The target is a transcriptional regulator of the TraR/DksA family from Desulfoluna, or possibly one domain of it.

Target sequence: MTPQQRRELKTHIESELALLKEELAATEGNTKPAVTPDSAIGRISRVEAMQSRHIGEASARARKARIGRLELALASIDDEDYGLCVACEEPIPLARLRLIPEATHCVACAADLEA

The binder is an 81-residue helical minibinder.

Starting sequence: MSERAKELIEEIERLMREVEELRQKLSGDERAARKAQRALRWAERMKEIAIRIARKGEIETAERIVEIIIEYFREFVRNFQ

Here is the predicted structure of the unmutated complex.
Amino acid sequence: MTPQQRRELKTHIESELALLKEELAATEGNTKPAVTPDSAIGRISRVEAMQSRHIGEASARARKARIGRLELALASIDDEDYGLCVACEEPIPLARLRLIPEATHCVACAADLEA
Amino acid sequence: MSERAKELIEEIERLMREVEELRQKLSGDERAARKAQRALRWAERMKEIAIRIARKGEIETAERIVEIIIEYFREFVRNFQ
């Protein structure tokens, strides 16, 4: 990977982190059930609020996890080993890193972990 | 440094010792032993990064990174069974 490609990935990671952190802050600061708890609305409305909260919590957890992976990638972007698969040490394709800069495994090794 | 951060770092060190023990048991399989050694070097670098971030006062960021390292190592150990 050339120094220019590394700088482009670094800038991309920084942009993704800023966006994800803004989205996380917006969802946490704008926590609104479609239905407020103090409304005297029946059981159906409470079930919808619970389901919406559960989906929002899972999405927030996934977003926080991705933020952490991107933060690790950003902190390691200047390492000589950035972009090498941690399992086989072969280069992770640049096309994969441009889509998933937080990737730590090549496609083959990632598939082996899932199998 | 917070107690939670210390506990998470201790968990990484415990997992690294488990992987080191696996590496030694696999000494007759050079390929598997090299994979374990690469994982240990990776984890050491990532732990140092997390500590550096925590020293800058970014405790929540450091904790997120340490949790990711722990997940990777737990999967690594599981995949050696």
């Amino acid at each position: 990977m050339t120094p220019q490609q590394r700088r482009e990935l670094k800038t991309h990671i920084e942009s993704e982190l800023a966006l994800l952190k803004e989205e996380l802050a917006a969802t946490e600061g704008n926590t609104k059930p479609a239905v407020t708890p103090d409304s005297a609305i029946g059981r159906i409305s409470r079930v919808e609020a619970m389901q919406s909260r559960h989906i929002g919590e899972a999405s927030a957890r996934a977003r926080k996890a991705r933020i952490g992976r991107l933060e690790l990638a950003l902190a390691s972007i200047d390492d000589e080993d950035y972009g090498l698969c941690v399992a086989c040490e072969e280069p992770i394709p640049l096309a994969r890193l441009r889509l998933i800069p937080e990737a730590t495994h090549c496609v083959a090794c990632a598939a082996d972990l899932e199998a | 440094m917070s107690e939670r951060a210390k506990e998470l770092i201790e968990e990484i060190e415990r997992l690294m010792r488990e992987v080191e023990e696996l590496r030694q048991k696999l000494s007759g399989d050079e390929r598997a032993a090299r994979k374990a050694q690469r994982a240990l070097r990776w984890a050491e670098r990532m732990k140092e990064i997390a500590i550096r971030i925590a020293r800058k006062g970014e405790i929540e960021t450091a904790e997120r990174i340490v949790e990711i390292i722990i997940e990777y190592f737990r999967e690594f150990v599981r995949n050696f069974q």

The site on the target spans a helix bearing G68, R69, E71, L72, A75 and S76, an acidic loop from D79 to E89, and residues toward the C-terminus. The starting binder meets it with helices 2 and 3. All structures and effects on binding described here are computed, not measured.

## Mutant 1: I65E

Q: Binder I65, on helix 3, rests against target E71 and L72. Relative to the starting design, would I65E be expected to raise or lower binding?

A: Lower it, most likely, and by a lot. No reliable pose emerges. A carboxylate is probably ill suited to lying against a leucine and beside another glutamate. I65 stays.

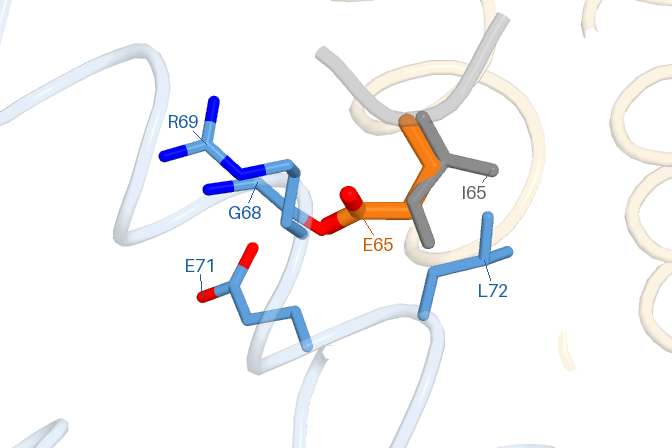
I65E with target G68, R69, E71 and L72, showing the old side chain in gray, the new one in orange and target residues in blue. The close-ups each come from a single predicted structure, whose polar contacts are dashed; the description keeps to bonds found in a majority of the models.

## Mutant 2: R41F

Q: Binder R41, on helix 2, forms a salt bridge with target E89. Does R41F make this binder stickier?

A: No, it is predicted to be less sticky, and R41 is kept. The mutant's placement is uncertain, but a plausible cause is that phenylalanine cannot pair with the acidic loop.

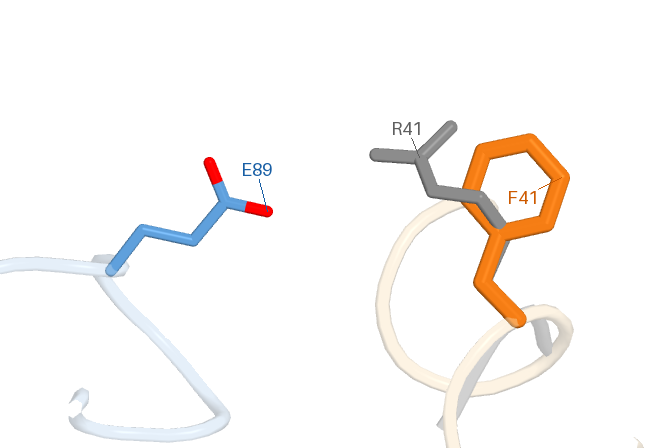
R41F, overlaid on the earlier design's pose, with target E89.

## Mutant 3: R64H and N79I

Q: On helix 3, binder R64 pairs with target E71, touches G68 and lies near the like-charged K21, while binder N79 grazes target L113. Would you expect R64H with N79I to destabilise the complex?

A: Yes, it is likely to be greatly destabilised, and neither replacement is kept. With two changes and no dependable structure, the loss cannot be assigned to either.

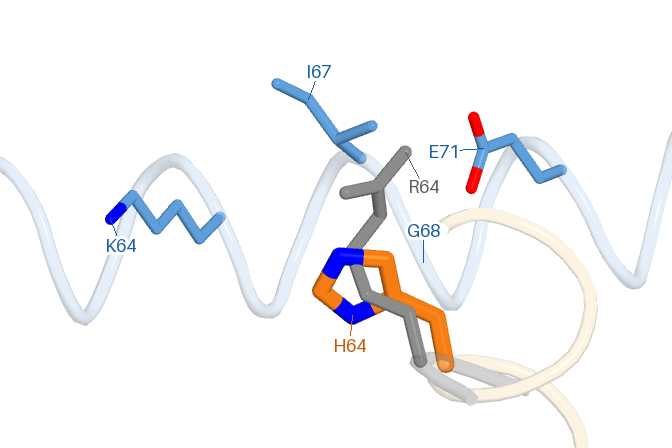
R64H, overlaid on the earlier design's pose, with target K64, I67, G68 and E71.

## Mutant 4: I53M

Q: Binder I53, on helix 2, only just reaches target A75. Would I53M be expected to raise or lower binding?

A: Lower it, most likely, so I53 stays. The mutant cannot be placed with confidence, and so marginal a contact does not explain the loss.

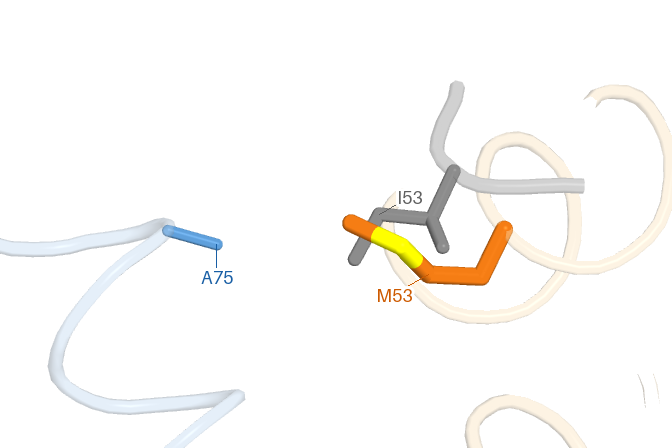
I53M with target A75.

## Mutant 5: E75L

Q: Binder E75, on helix 3, has no lasting contact with the target. Does E75L make the binder stickier?

A: Yes, it is predicted to be stickier, and this becomes the best design so far. Binder L75 settles against target L113, as does binder Y72. Trading a charge for a hydrocarbon side chain probably helps cover that nonpolar spot.

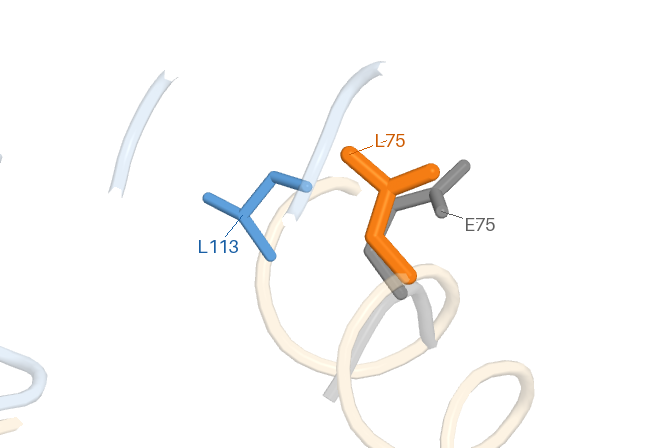
E75L with target L113.

## Mutant 6: R38N and F76Y

Q: Binder R38, on helix 2, hydrogen-bonds to the backbone of target A87, lies against C88 and E89, and forms a salt bridge with E89. Binder F76, on helix 3, has no consistent partner. Would you expect R38N with F76Y to destabilise the complex?

A: No, it is likely to be greatly stabilised, and both are carried forward. N38 keeps the backbone bond and still touches target E89, while Y76 hydrogen-bonds to target H105 and leans on L113. Binder K35, W42 and M46 gain contacts with target A87, L72 and S76, respectively. The shorter side chain and the added hydroxyl may improve the fit, though this mutant cannot separate their shares.

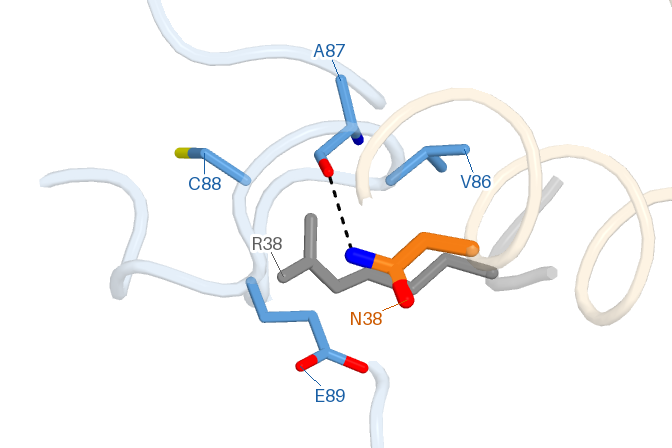
R38N with target V86, A87, C88 and E89.

## Mutant 7: I68A

Q: Binder I68, on helix 3, sits against target A65, G68 and R69. Relative to the best design so far, would I68A be expected to raise or lower binding?

A: Raise it, most likely, and the replacement is kept. Alanine retains only the contact with target R69, but binder W42 now reaches target T104. Less bulk here may let the helices seat more comfortably.

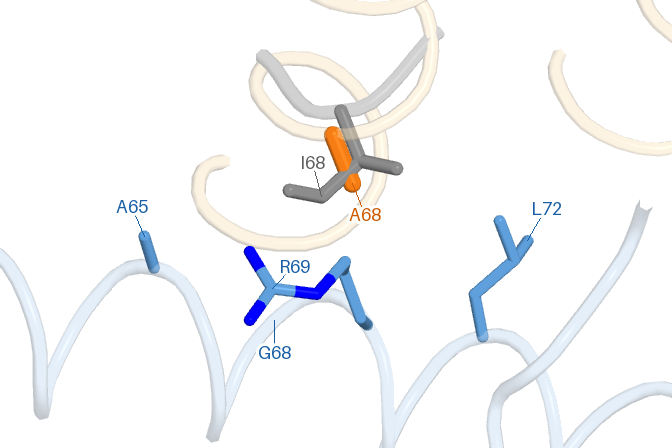
I68A with target A65, G68, R69 and L72.

## Mutant 8: I49K

Q: Binder I49, on helix 2, brushes target A75 and D79. Does I49K make the binder stickier?

A: Yes, stickier in the prediction, and K49 joins the best design so far. It lies along target A75 and S76, hydrogen-bonds to the A75 backbone and forms a salt bridge with D79. Lysine seems to suit this spot because its slender chain can cross the helix and deliver a positive charge to the acidic loop.

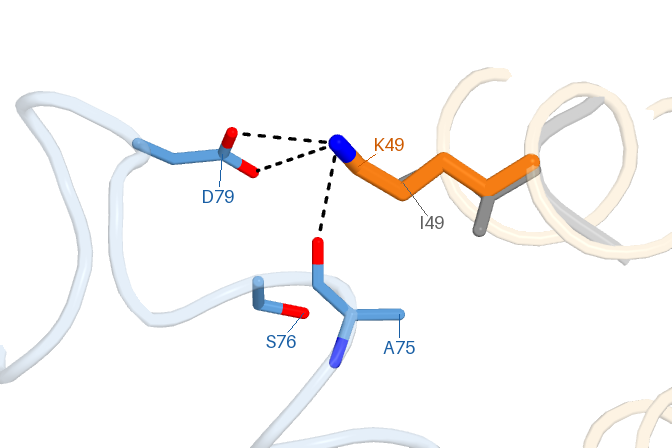
I49K with target A75, S76 and D79.

## Mutant 9: I69V

Q: Binder I69, on helix 3, makes faint contact with target L72. Would you expect I69V to destabilise the complex?

A: No, stability likely stays about the same. Valine rests on target L72, suggesting that either branched nonpolar residue serves. I69 remains.

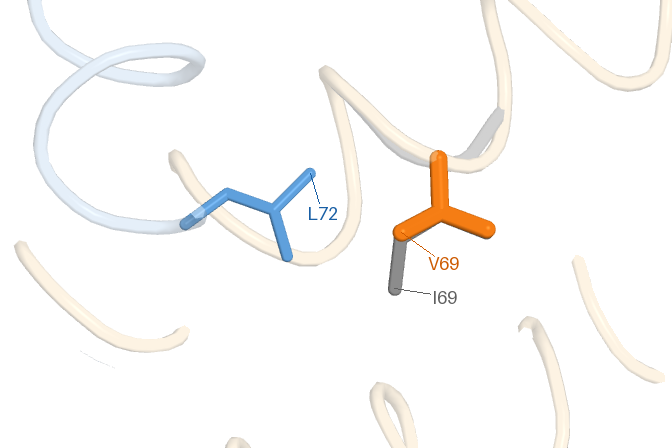
I69V with target L72.

## Mutant 10: Y72V

Q: Binder Y72, on helix 3, lies against target T104 and H105 and hydrogen-bonds to T104. Would Y72V be expected to raise or lower binding?

A: Neither; it would likely leave binding about unchanged. Valine only skims those residues, and binder L75 loses target L113. A new salt bridge from binder E71 to target R69 may compensate. Y72 is retained.

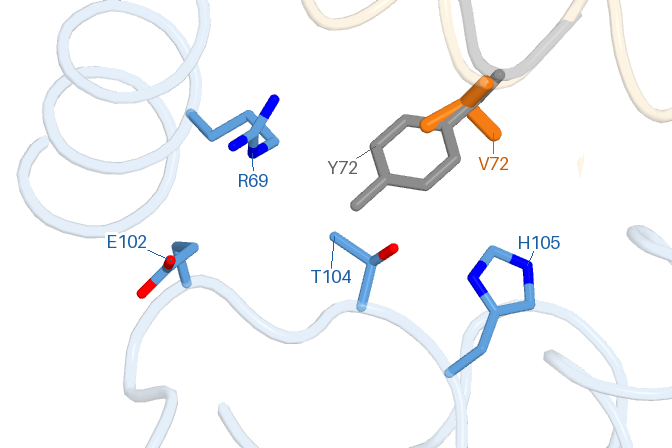
Y72V with target R69, E102, T104 and H105.

## Mutant 11: K49W

Q: Binder K49, on helix 2, engages target A75, S76 and D79. Does K49W make the binder stickier?

A: No, it is predicted to be less sticky. Tryptophan touches target A75 but makes neither the backbone hydrogen bond nor the salt bridge, which probably accounts for the decline. Added contacts from binder K35 and N38 to the target loop do not make up for it. K49 stays.

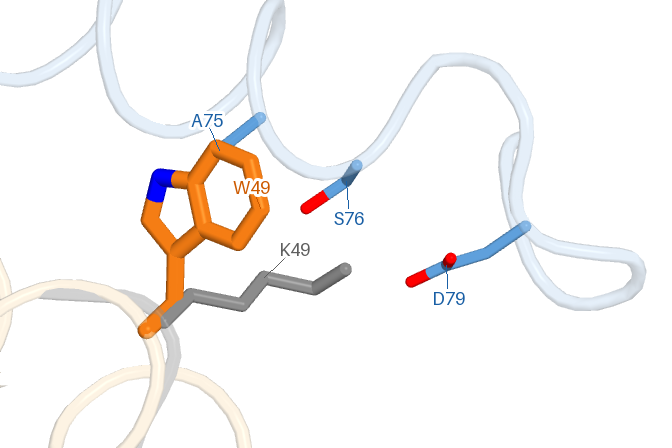
K49W with target A75, S76 and D79.

## Mutant 12: R34L

Q: Binder R34, on helix 2, grazes target A87. Would you expect R34L to destabilise the complex?

A: No, predicted stability is much the same. Leucine makes equally slight contact, so this position probably lies too near the rim to matter much. R34 is kept.

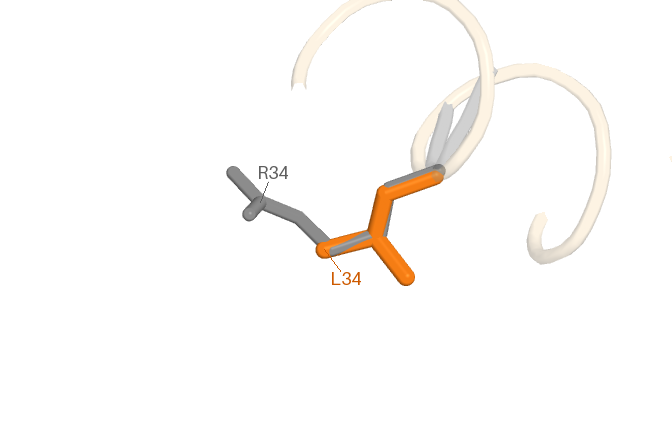
R34L, with no target residue near enough to be drawn.

## Mutant 13: A39V

Q: Binder A39, on helix 2, lightly touches target V86. Would A39V be expected to raise or lower binding?

A: Lower it, most likely. Valine presses on target V86 and A87, and binder N38 also gains packing against A87, but binder L75 loses target L113. The extra bulk may nudge the binder out of position despite the added local contact. A39 stays.

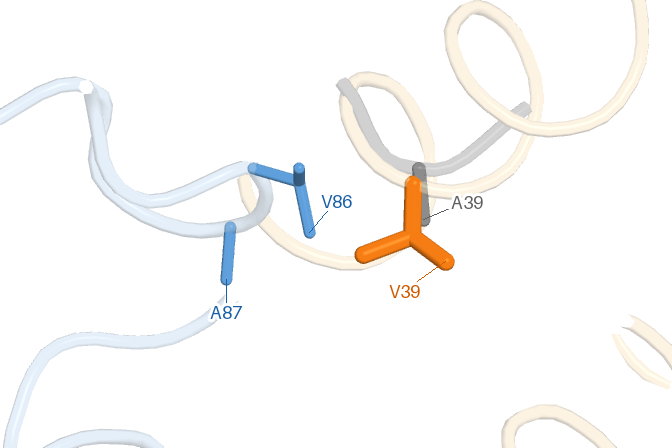
A39V with target V86 and A87.

## Mutant 14: Y76H

Q: Binder Y76, on helix 3, hydrogen-bonds to target H105 and rests on L113. Does Y76H make the binder stickier?

A: No, it is predicted to be far less sticky. Histidine scarcely reaches either partner. Target T104 loses its contact with binder W42 and its hydrogen bond to Y72, and binder R78 loses its bond to the target L113 backbone. Tyrosine's longer reach appears to support this whole region, and Y76 is kept.

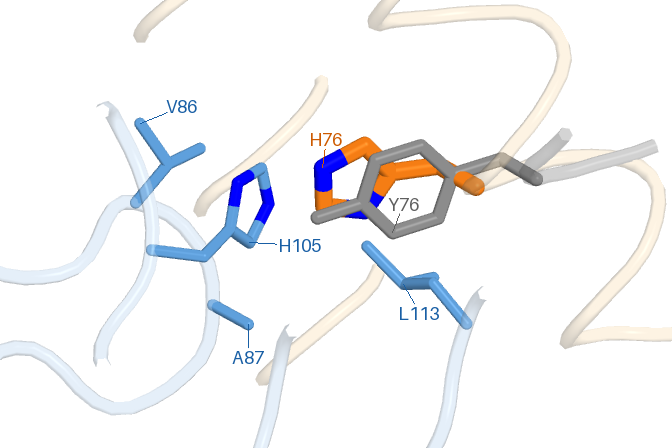
Y76H with target V86, A87, H105 and L113.

## Mutant 15: N38R

Q: Binder N38, on helix 2, hydrogen-bonds to the backbone of target A87 and touches E89. Would you expect N38R to destabilise the complex?

A: Yes, it is likely to be severely destabilised, so N38 stays. Arginine keeps the backbone bond and pairs with target E89, but binder R41 loses its own bridge to E89, and binder Y72 shifts from target T104 toward H105 and L113. The two arginines may compete for one carboxylate. This lone reversal shows that asparagine matters to the prediction in its own right.

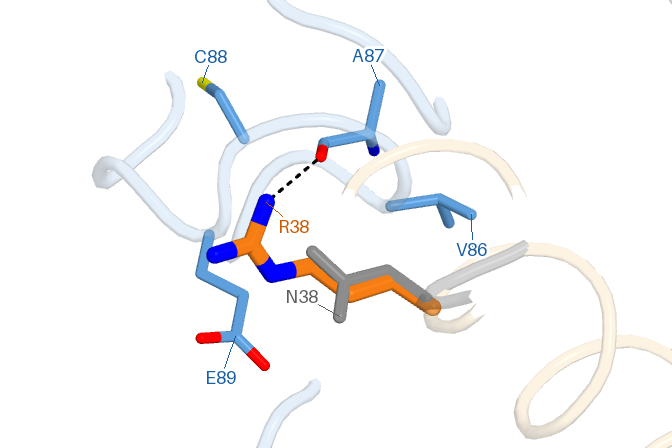
N38R with target V86, A87, C88 and E89.

## Mutant 16: I65H

Q: Binder I65, on helix 3, still lies against target E71 and L72. Would I65H be expected to raise or lower binding?

A: Lower it, most likely. Histidine meets the same residues, while binder W42 loses target T104. As with glutamate, a polar side chain is probably a poorer match for target L72. I65 remains.

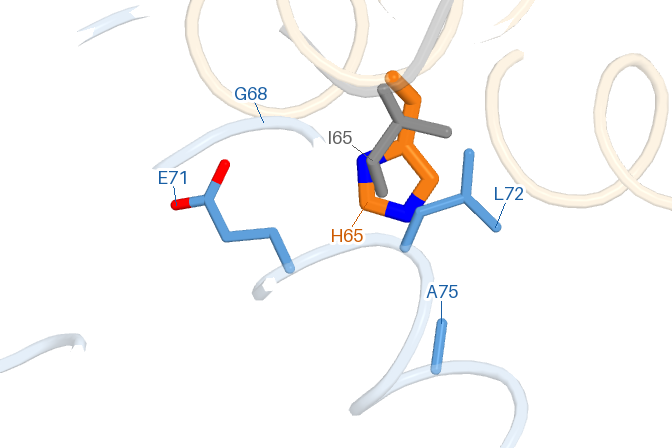
I65H with target G68, E71, L72 and A75.

## Mutant 17: R64N

Q: Binder R64, on helix 3, pairs with target E71, now touches I67 and sits near K21. Does R64N make the binder stickier?

A: No, it is predicted to be about equally sticky. Asparagine hydrogen-bonds to target K64 and E71. Those bonds, with relief from repulsion by target K21, may offset the missing salt bridge. R64 is retained.

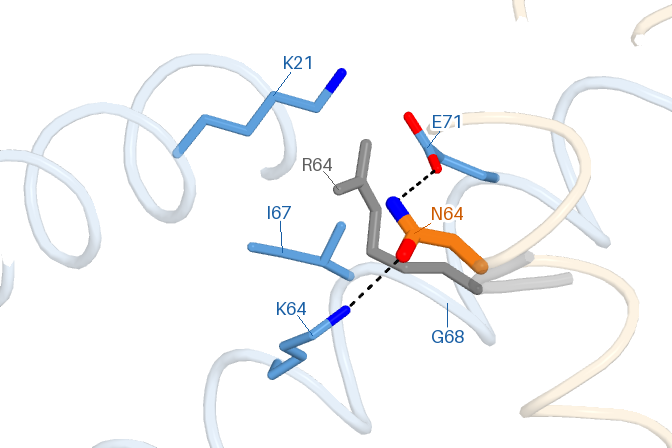
R64N with target K21, K64, I67, G68 and E71.

## Mutant 18: E71I

Q: The binder's own E71, on helix 3, has no persistent target contact. Would you expect E71I to destabilise the complex?

A: No, stability likely stays about the same. Isoleucine finds no regular partner either, which probably explains the indifference. The replacement is not kept.

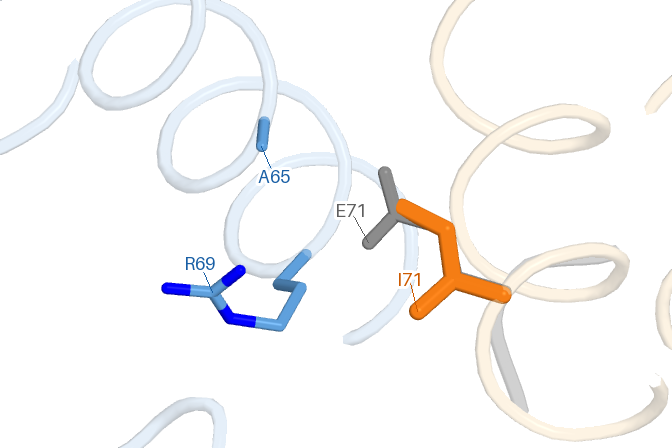
E71I with target A65 and R69.

## The best design overall

Mutant 8 is the best design, carrying R38N, I49K, I68A, E75L and F76Y. It is predicted to bind far better than the start, and its interface is modelled with confidence.

Final sequence: MSERAKELIEEIERLMREVEELRQKLSGDERAARKAQNALRWAERMKEKAIRIARKGEIETAERIVEAIIEYFRLYVRNFQ

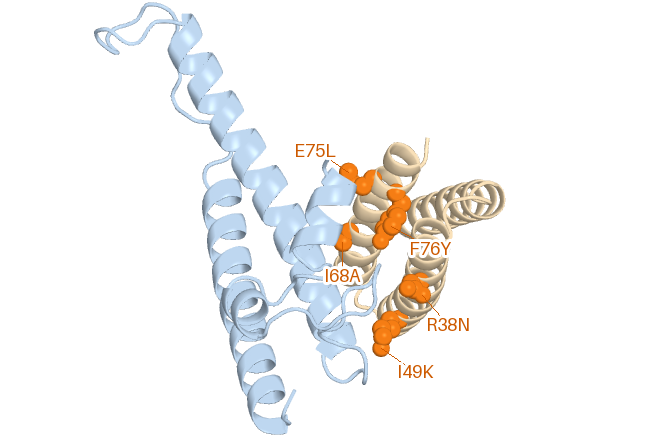
The final complex, with the target in pale blue, the binder in pale orange and side chains that differ from the start as orange spheres.

## What this target wants

On binder helix 2, the predictions favor positive charges facing the target's acidic loop: R41 toward E89, K49 toward D79, and the untested R45 toward D79 and D81. Position 38 does better with asparagine, bonded to the target A87 backbone, and position 39 with a small alanine. Binder W42 and M46 cover target L72 and nearby residues, though neither is varied here.

On helix 3, they favor a nonpolar isoleucine at 65 against target L72, alanine at 68, leucine at 75 on target L113, and tyrosine at 76 reaching target H105 and L113. Binder positions 34, 64, 69, 71 and 72 tolerate the single replacements tried, without gain.

The predictions argue against acidic or polar residues at 65, arginine at 38, extra bulk at 39 or 68, aromatics in place of the charges at 41 and 49, histidine at 76, methionine at 53, and R64H combined with N79I.